# Changes to an antibody Fv against UPF0291 protein C0604_09685

The target was UPF0291 protein C0604_09685, from the Terrabacteria group: MKEKERLDRINQLARKQKSEGLSEEEKKEQKILREEYLKAFRKQFRQQLDSIRIVDEKDKNKGMN

The starting binder was an antibody Fv: VH: QVQLVESGGGLVQPGGSLRLSCAASGFTFSNSAMSWVRQAPGKGLEWVSAILPYVDITYYADSVKGRFTISRDNSKNTLYLQMNSLRAEDTAVYYCARIGFGYDEYLTFDVWGQGTLVTVSS VL: QSALTQPASVSGSPGQSITISCTGTSSDIGGYNGVSWYQQHPGKAPKLMIYGDSSRASGVSNRFSGSKSGNTASLTISGLQAGDEADYYCSSEKGKEVSAVFGTGTKVEIK

Co-folded model of the target and the binder:
Amino acid sequence: MKEKERLDRINQLARKQKSEGLSEEEKKEQKILREEYLKAFRKQFRQQLDSIRIVDEKDKNKGMN
Amino acid sequence: QVQLVESGGGLVQPGGSLRLSCAASGFTFSNSAMSWVRQAPGKGLEWVSAILPYVDITYYADSVKGRFTISRDNSKNTLYLQMNSLRAEDTAVYYCARIGFGYDEYLTFDVWGQGTLVTVSS
Amino acid sequence: QSALTQPASVSGSPGQSITISCTGTSSDIGGYNGVSWYQQHPGKAPKLMIYGDSSRASGVSNRFSGSKSGNTASLTISGLQAGDEADYYCSSEKGKEVSAVFGTGTKVEIK
Repeated sequence: MKEKERLDRINQLARKQKSEGLSEEEKKEQKILREEYLKAFRKQFRQQLDSIRIVDEKDKNKGMN
Repeated sequence: QVQLVESGGGLVQPGGSLRLSCAASGFTFSNSAMSWVRQAPGKGLEWVSAILPYVDITYYADSVKGRFTISRDNSKNTLYLQMNSLRAEDTAVYYCARIGFGYDEYLTFDVWGQGTLVTVSS
Repeated sequence: QSALTQPASVSGSPGQSITISCTGTSSDIGGYNGVSWYQQHPGKAPKLMIYGDSSRASGVSNRFSGSKSGNTASLTISGLQAGDEADYYCSSEKGKEVSAVFGTGTKVEIK
């Protein structure tokens, strides 16, 4: 399944869940698609902690801005 | 510099509503998962809600399900929390936090705002 | 929704080492979910110190170390300093979704 198709289906199921609820098969599909999305998303941002940090202003004064 | 700034807190009566905003800067907001975490006065941290980018996937603590709605507007780099049917136990400082994933995909809250106070009192 | 259990306070003398425990269940700490630790000074926002059980966030002193065994995670602060006086919270992902549980919090006091 292409990434765009996965995103569209996830959003479609979310709308249906809010309006009429999901069948048992649709609940299983939703779980799989959400897990696949989350896994890919986590992998995409695995180094974020090392590259983006707010420096404390007190510590920054020693190192110059 | 990476920064999160909350606003919209205030005094409200039980049963009332408030909308919190969180303005983000210094990173690509549209690609980030975001969260609200609250802290009642003199108490510990309590996770409230999370939202993923690009998909309608939201998560809520049981204590707020059906009353709170998390949303985002990527064109304004802003995260929202709509709080309805407010109760005294919702009184807290509300923090906006960025969800980070470290090496091996561990969940963290790697950027925090300074918080906005919500007081629910008769 | 249960908080992870932490001692209410831990104290130590300057230069000593202290350890803060964080106990949960097999559905959070005891699973494959990484534990993170946050430092909070009075009136300030929390700051990420440790993630993934034992990895230090960028710019965090190597005096802070984390570990995990079974359903219990630990934060050790060595070379205790006045600036370490704060509240400390553990956190773990619950289940396989983007949801978290925090510990009850531990006040670290320097005596």

Residues are numbered sequentially along each chain, not by an antibody scheme. The site lay on the target's helices. It included a stretch from L7 to K18 and another from R34 to I52, where the aromatic and aliphatic side chains of Y37, L38, F41, F45 and L49 sat among charged ones such as R42 and R46.

Binding was never measured, and all structures and outcomes here are computed predictions. Each variant was compared with the template, meaning the best design so far. The first template was the starting Fv, which could not be placed reliably on the target.

## 1. Heavy-chain L107P

Applied to the template, heavy-chain L107P in CDR-H3 was predicted to disfavor binding. Proline restricts the backbone and may have distorted the loop, but neither design docked reliably, so there were no contacts to explain the result. Leucine stayed.

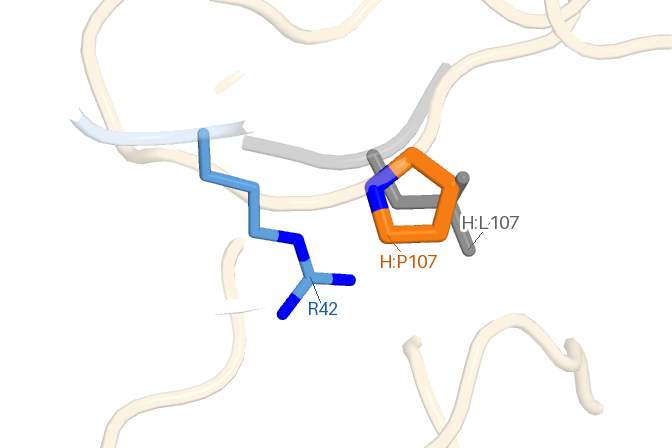
Heavy-chain L107P near target R42, with the old binder overlaid on the new pose, the old side chain gray, the new one orange and the target blue. Dashes in these pictures mark polar contacts in a single prediction; the description keeps to bonds found in a majority of the models.

## 2. Heavy-chain S32Y, Y54G and I57M

The binder was altered by heavy-chain S32Y, Y54G and I57M, and its modelled grip tightened greatly. A defined pose appeared. In CDR-H1, Y32 lay against target F45. In CDR-H2, M57 nestled among target I10, R34 and Y37, while G54 grazed target L7.

An aromatic ring suits a phenylalanine partner, and flexible methionine can adapt to an uneven nonpolar surface. Glycine may have let the loop settle closer, although the individual contributions could not be separated. This variant became the template.

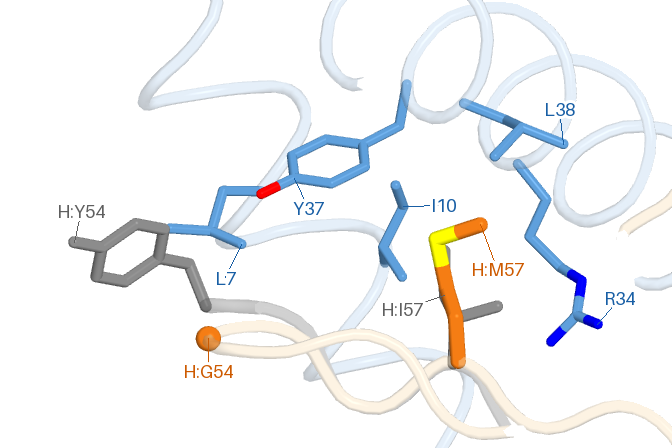
Heavy-chain I57M and Y54G with target L7, I10, R34, Y37 and L38.

## 3. Heavy-chain G102S

The predicted affinity of the heavy-chain G102S variant seemed about the same as the template's. This CDR-H3 glycine had only brushed target R46 and L49, and serine made no consistent contact. Apparently there was little to lose, and the hydroxyl found no partner on the target. The change was not kept.

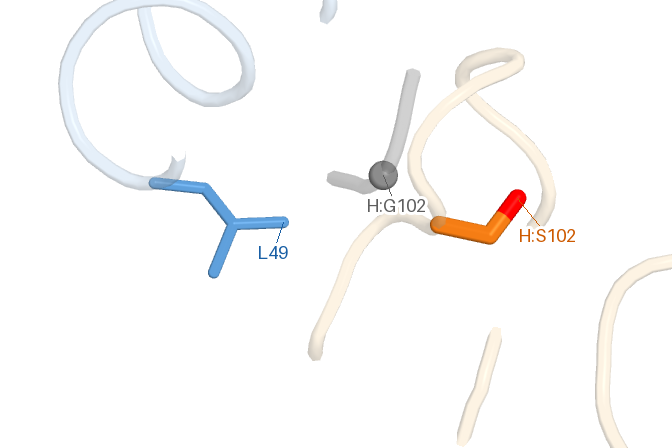
Heavy-chain G102S beside target L49.

## 4. Heavy-chain N31D

Heavy-chain N31D was likely a wash for computed binding. At this CDR-H1 position, asparagine and aspartate both made glancing contact with target F41 and F45. Both are short and polar, so presumably neither offered the rings much surface. The template was unchanged.

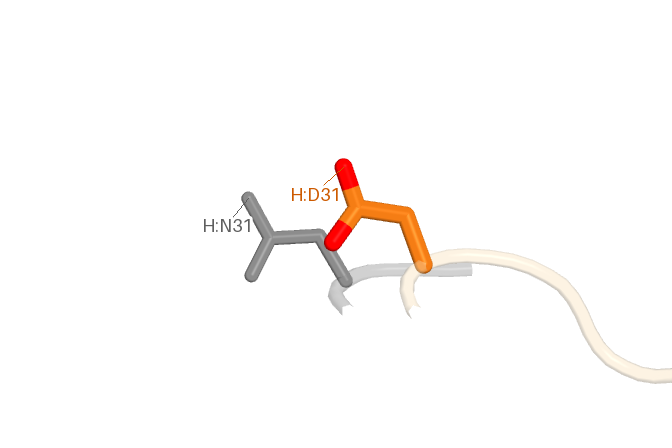
Heavy-chain N31D, with no target residue near enough to be drawn.

## 5. Heavy-chain L52S and G54I

Made together in CDR-H2, heavy-chain L52S and G54I were predicted to disfavor binding strongly. L52 had rested on target Y37 and L38, with G54 at the edge of target L7, but the variant had no dependable pose. Serine may have removed needed hydrophobic surface, or branched isoleucine may have strained the loop. Both changes were dropped.

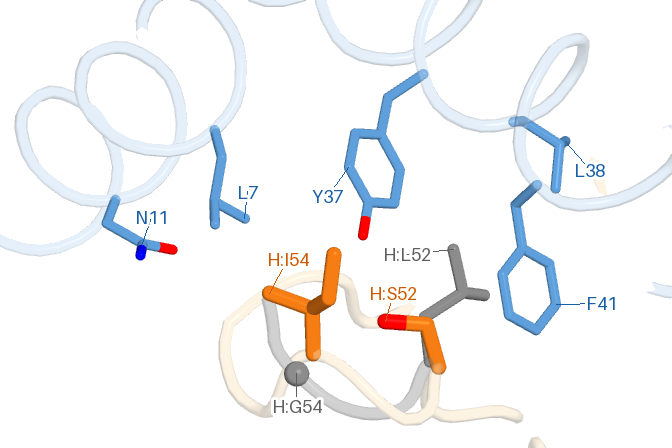
Heavy-chain G54I and L52S, overlaid on the template's pose, with target L7, N11, Y37, L38 and F41.

## 6. Heavy-chain N31D, G54A and Y59D

With heavy-chain N31D, G54A and Y59D, the binder's modelled grip loosened greatly. In the template, CDR-H2 Y59 had leaned on target R34, while heavy-chain N31 and G54 made only marginal contacts. The variant could not be placed with confidence.

N31D alone had been neutral, which pointed toward the other changes. Aspartate might complement arginine's charge, but it lacks tyrosine's reach and flat face, and even alanine can disturb a backbone shape that favors glycine. The template stood.

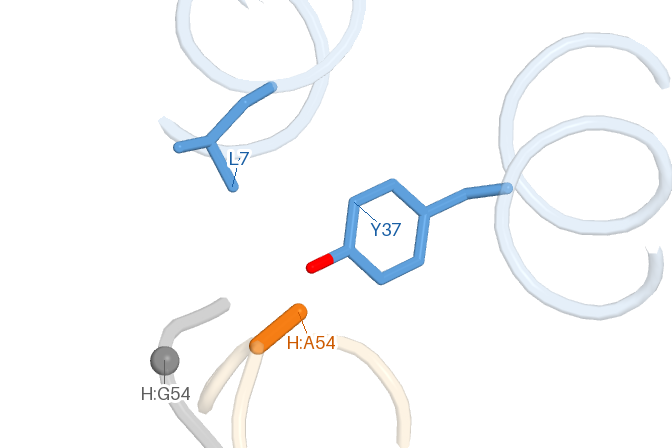
Heavy-chain G54A, overlaid on the template's pose, near target L7 and Y37.

## 7. Heavy-chain L52E, T58I and E105D

Predicted affinity appeared far lower for the variant with heavy-chain L52E, T58I and E105D, and its pose became uncertain. In the template, CDR-H3 E105 had lain along target R42, hydrogen-bonded to the backbone of target K43 and formed a salt bridge with target R46. Heavy-chain T58 had made a backbone hydrogen bond to target R34.

The shorter aspartate may have fallen short of its partners, while L52E would have put a charge against target Y37 and L38. No single cause was isolated, and none of the changes was kept.

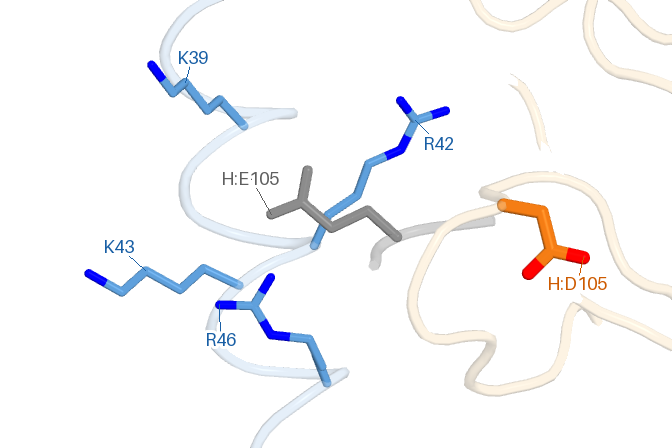
Heavy-chain E105D, overlaid on the template's pose, with target K39, R42, K43 and R46.

## 8. Heavy-chain G54I, M57V and F101D

Heavy-chain G54I, M57V and F101D were likely a major setback for computed binding. No reliable docking remained. CDR-H3 F101 had sat against target F41, R42 and F45, a largely aromatic patch that a small carboxylate would probably suit poorly. Valine also lacks the length with which heavy-chain M57 reached target I10, R34 and Y37, and the CDR-H2 glycine was again replaced. Any of these could have contributed, and the variant was discarded.

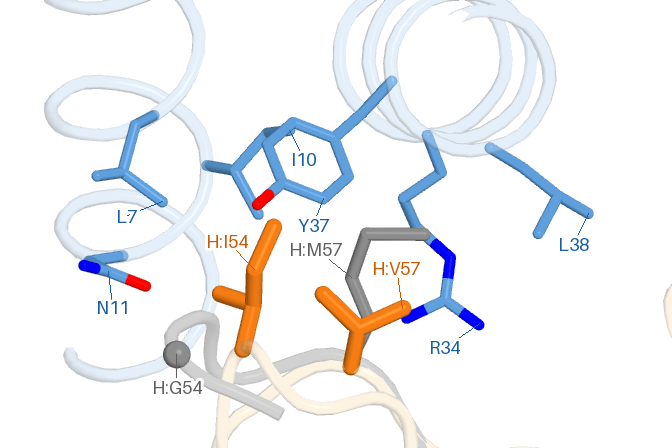
Heavy-chain G54I and M57V, overlaid on the template's pose, with target L7, I10, R34 and Y37.

## 9. Heavy-chain N31I

Applied to the template, heavy-chain N31I was predicted to favor binding. Where asparagine had skimmed target F41 and F45, isoleucine packed against F45. Since aspartate had made no difference here, the gain plausibly came from giving a hydrophobic patch a nonpolar partner. The change was carried forward.

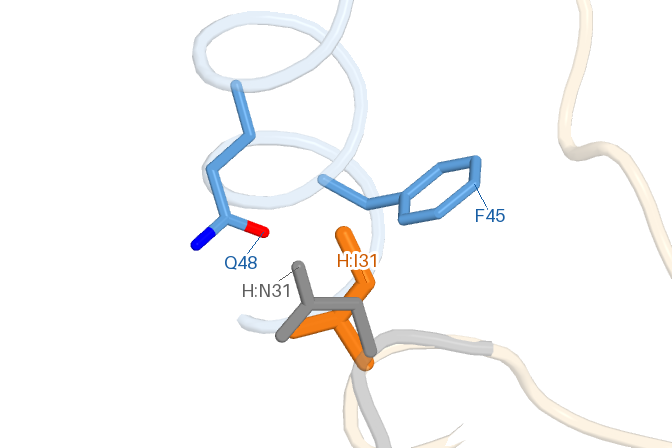
Heavy-chain N31I near target F45 and Q48, with the old binder overlaid on the new pose.

## 10. Heavy-chain G100S and F101Y

CDR-H3 was altered by heavy-chain G100S and F101Y, and the modelled grip tightened. Y101 kept phenylalanine's contacts with target F41, R42 and F45. S100 stayed peripheral, lightly touching target R46 as well as F45. Target R42 gained a backbone hydrogen bond with light-chain E97 and lost one with heavy-chain E105.

Keeping the ring probably preserved the packing while nearby loops adjusted, but these small differences did not clearly explain the gain or assign it to either change. Both entered the template.

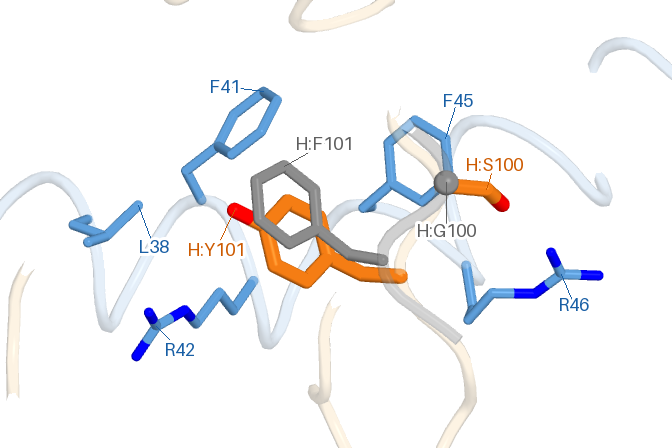
Heavy-chain F101Y and G100S with target L38, F41, R42, F45 and R46.

## 11. Heavy-chain Y32W and L52Y

The heavy-chain Y32W and L52Y variant seemed to have far lower predicted affinity than the template. W32 met target F45 and L49, as tyrosine had. Y52 contacted target L38 and F41 instead of Y37 and L38, and heavy-chain P53 gained a backbone hydrogen bond to target Y37.

Elsewhere, heavy-chain D56 lost its packing against target N11, light-chain K96 lost its packing against target E35, and light-chain E97 lost its bond to target R42. The larger rings may have propped the surfaces apart. Neither was retained.

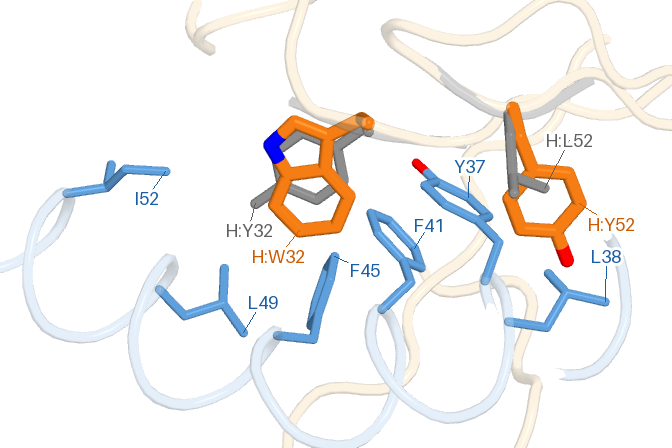
Heavy-chain L52Y and Y32W with target Y37, L38, F41, F45, L49 and I52.

## 12. Heavy-chain V55R

Heavy-chain V55R was likely a severe setback for computed binding. This CDR-H2 valine had fitted against target L7, I10 and Y37, and with arginine the binder had no trustworthy pose. As the only change, it suggested that this hydrophobic cluster could not accommodate a long, charged side chain. Valine stayed.

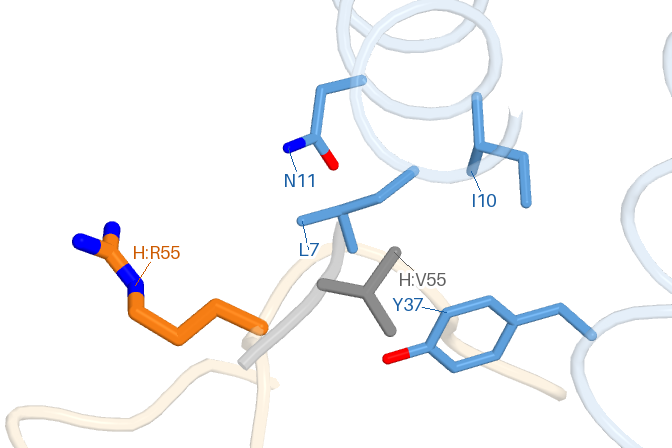
Heavy-chain V55R, overlaid on the template's pose, with target L7, I10, N11 and Y37.

## 13. Heavy-chain G54Y and E105Q

Introduced into the template, heavy-chain G54Y and E105Q were predicted to disfavor binding. Despite its size, Y54 only grazed target L7 and Y37, as glycine had, and heavy-chain D56 no longer rested on target N11. Q105 still lay against target R42 and K43, but without a complementary charge. A nudged CDR-H2, weaker electrostatic attraction or both could account for the decline. The template was retained.

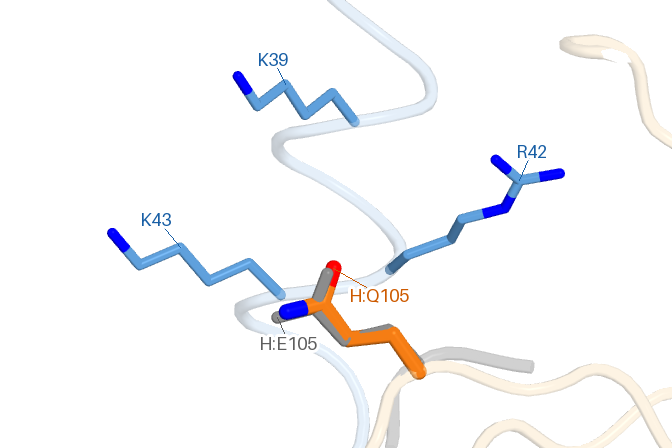
Heavy-chain E105Q with target K39, R42 and K43.

## 14. Heavy-chain P53M

The binder received heavy-chain P53M, and its modelled grip loosened sharply. Proline had pressed against target F41, whereas the methionine variant could not be docked with confidence. Because methionine is also nonpolar, proline's compact shape or its constraint on the CDR-H2 backbone was probably what mattered. The change was rejected.

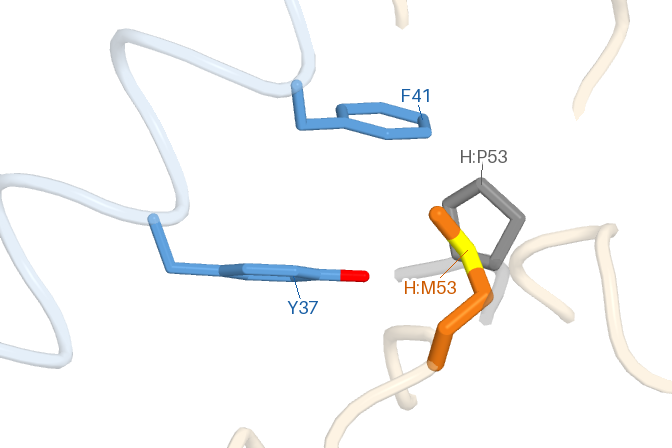
Heavy-chain P53M beside target Y37 and F41.

## 15. Heavy-chain Y32I and L52I

With heavy-chain Y32I and L52I, predicted affinity looked far lower than the template's. Heavy-chain I32 kept target F45 but lost L49, and heavy-chain I52 kept target Y37 but lost L38. The binder shifted, and heavy-chain Y103 gained a backbone hydrogen bond to target R46 while heavy-chain E105 left target K43.

Light-chain E97 exchanged its bond to target R42 for a salt bridge with target K31, close to the like charge of target E35. Side-chain shape seemed to matter beyond hydrophobicity, at one or both positions. The variant was set aside.

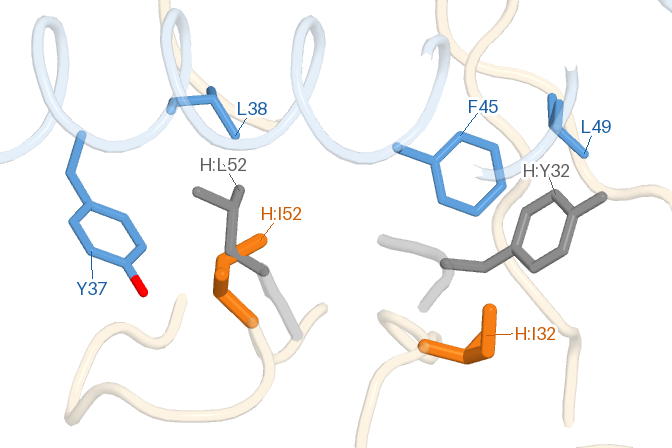
Heavy-chain L52I and Y32I with target Y37, L38, F45 and L49.

## 16. Heavy-chain I31N and Y101F

The reversions heavy-chain I31N and Y101F were likely a setback for computed binding. In the current template, I31 lay against target Q48, L49 and I52, whereas asparagine only brushed target F41, F45 and Q48. F101 kept tyrosine's partners, adding target L38 and a backbone hydrogen bond to target R46. Heavy-chain Y106 gained a backbone bond to target R42.

However, heavy-chain Y32 lost its packing with target L49, as did heavy-chain E105 with target R42 and K43. The result agreed with the earlier benefit of N31I, but left the tyrosine's own contribution unresolved. Neither reversion was kept.

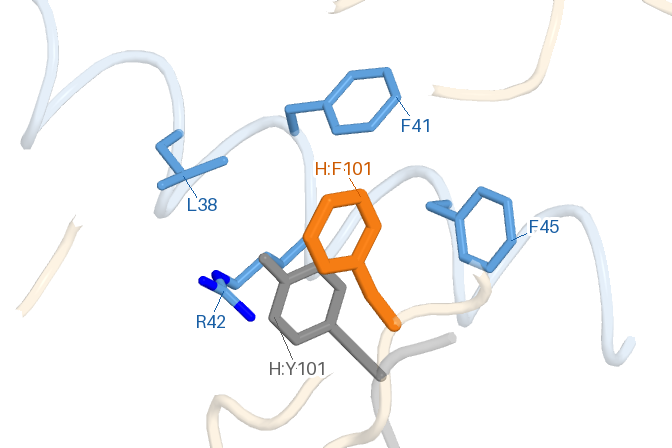
Heavy-chain Y101F with target L38, F41, R42 and F45.

## 17. Heavy-chain I31E with light-chain K96N and E97V

Together, heavy-chain I31E and light-chain K96N and E97V were predicted to disfavor binding strongly. Glutamate replaced isoleucine's packing with faint contacts to target F41, F45 and Q48. In CDR-L3, N96 only skimmed target E35 and L38, where lysine had rested on E35, and V97 lacked the backbone hydrogen bond to target R42.

Heavy-chain Y32, L52 and E105 also lost their packing with target L49, L38 and K43, respectively. The damage may therefore have come from both chains. The template remained as it was.

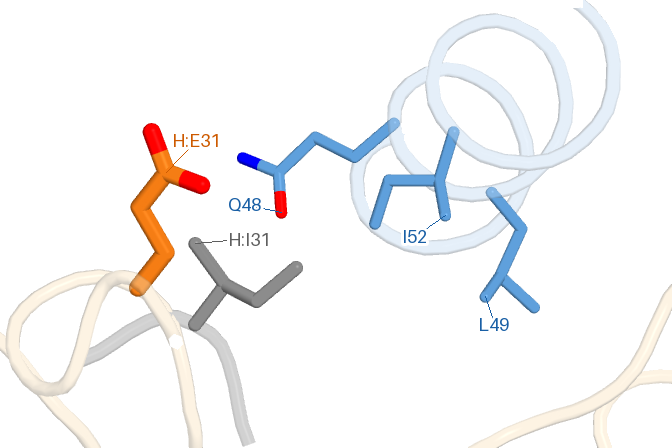
Heavy-chain I31E with target Q48, L49 and I52.

## The final design and what the target wants

The best design was variant 10, which carried heavy-chain N31I, S32Y, Y54G, I57M, G100S and F101Y. It had a confidently modelled interface and was predicted to bind far better than the starting Fv.

Its sequence was: VH: QVQLVESGGGLVQPGGSLRLSCAASGFTFSIYAMSWVRQAPGKGLEWVSAILPGVDMTYYADSVKGRFTISRDNSKNTLYLQMNSLRAEDTAVYYCARISYGYDEYLTFDVWGQGTLVTVSS VL: QSALTQPASVSGSPGQSITISCTGTSSDIGGYNGVSWYQQHPGKAPKLMIYGDSSRASGVSNRFSGSKSGNTASLTISGLQAGDEADYYCSSEKGKEVSAVFGTGTKVEIK

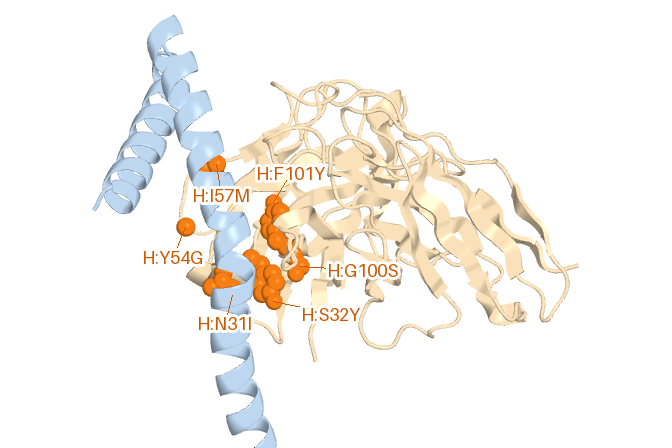
The whole final complex, with the target pale blue, the binder pale orange and the side chains that differ from the start as orange spheres.

The predictions favored closely fitted nonpolar side chains along the target's helices. In the heavy chain, that meant I31 and Y32 over target F45, Q48, L49 and I52, and an aromatic ring at position 101 against target F41, R42 and F45. CDR-H2 fared best with leucine at 52, proline at 53, glycine at 54, compact valine at 55 and flexible methionine at 57, together covering target L7, I10, Y37, L38 and F41. Single changes supported the choices at heavy-chain 31, 53 and 55, while the others rested on combined changes.

Around that core, the favored design paired acidic residues with basic ones: heavy-chain D56 with target K18, heavy-chain E105 with target R42 and K43, and light-chain E93 with target R42. Heavy-chain T58 and Y59 held target R34, heavy-chain Y103 met target R46 and D50, and light-chain K96, E97 and V98 met target E35, R42 and L38. None of these was tested alone.

The predictions argued against putting charged or small polar residues in place of the hydrophobic core, enlarging side chains that already fitted, and treating nonpolar residues as interchangeable, especially in CDR-H2.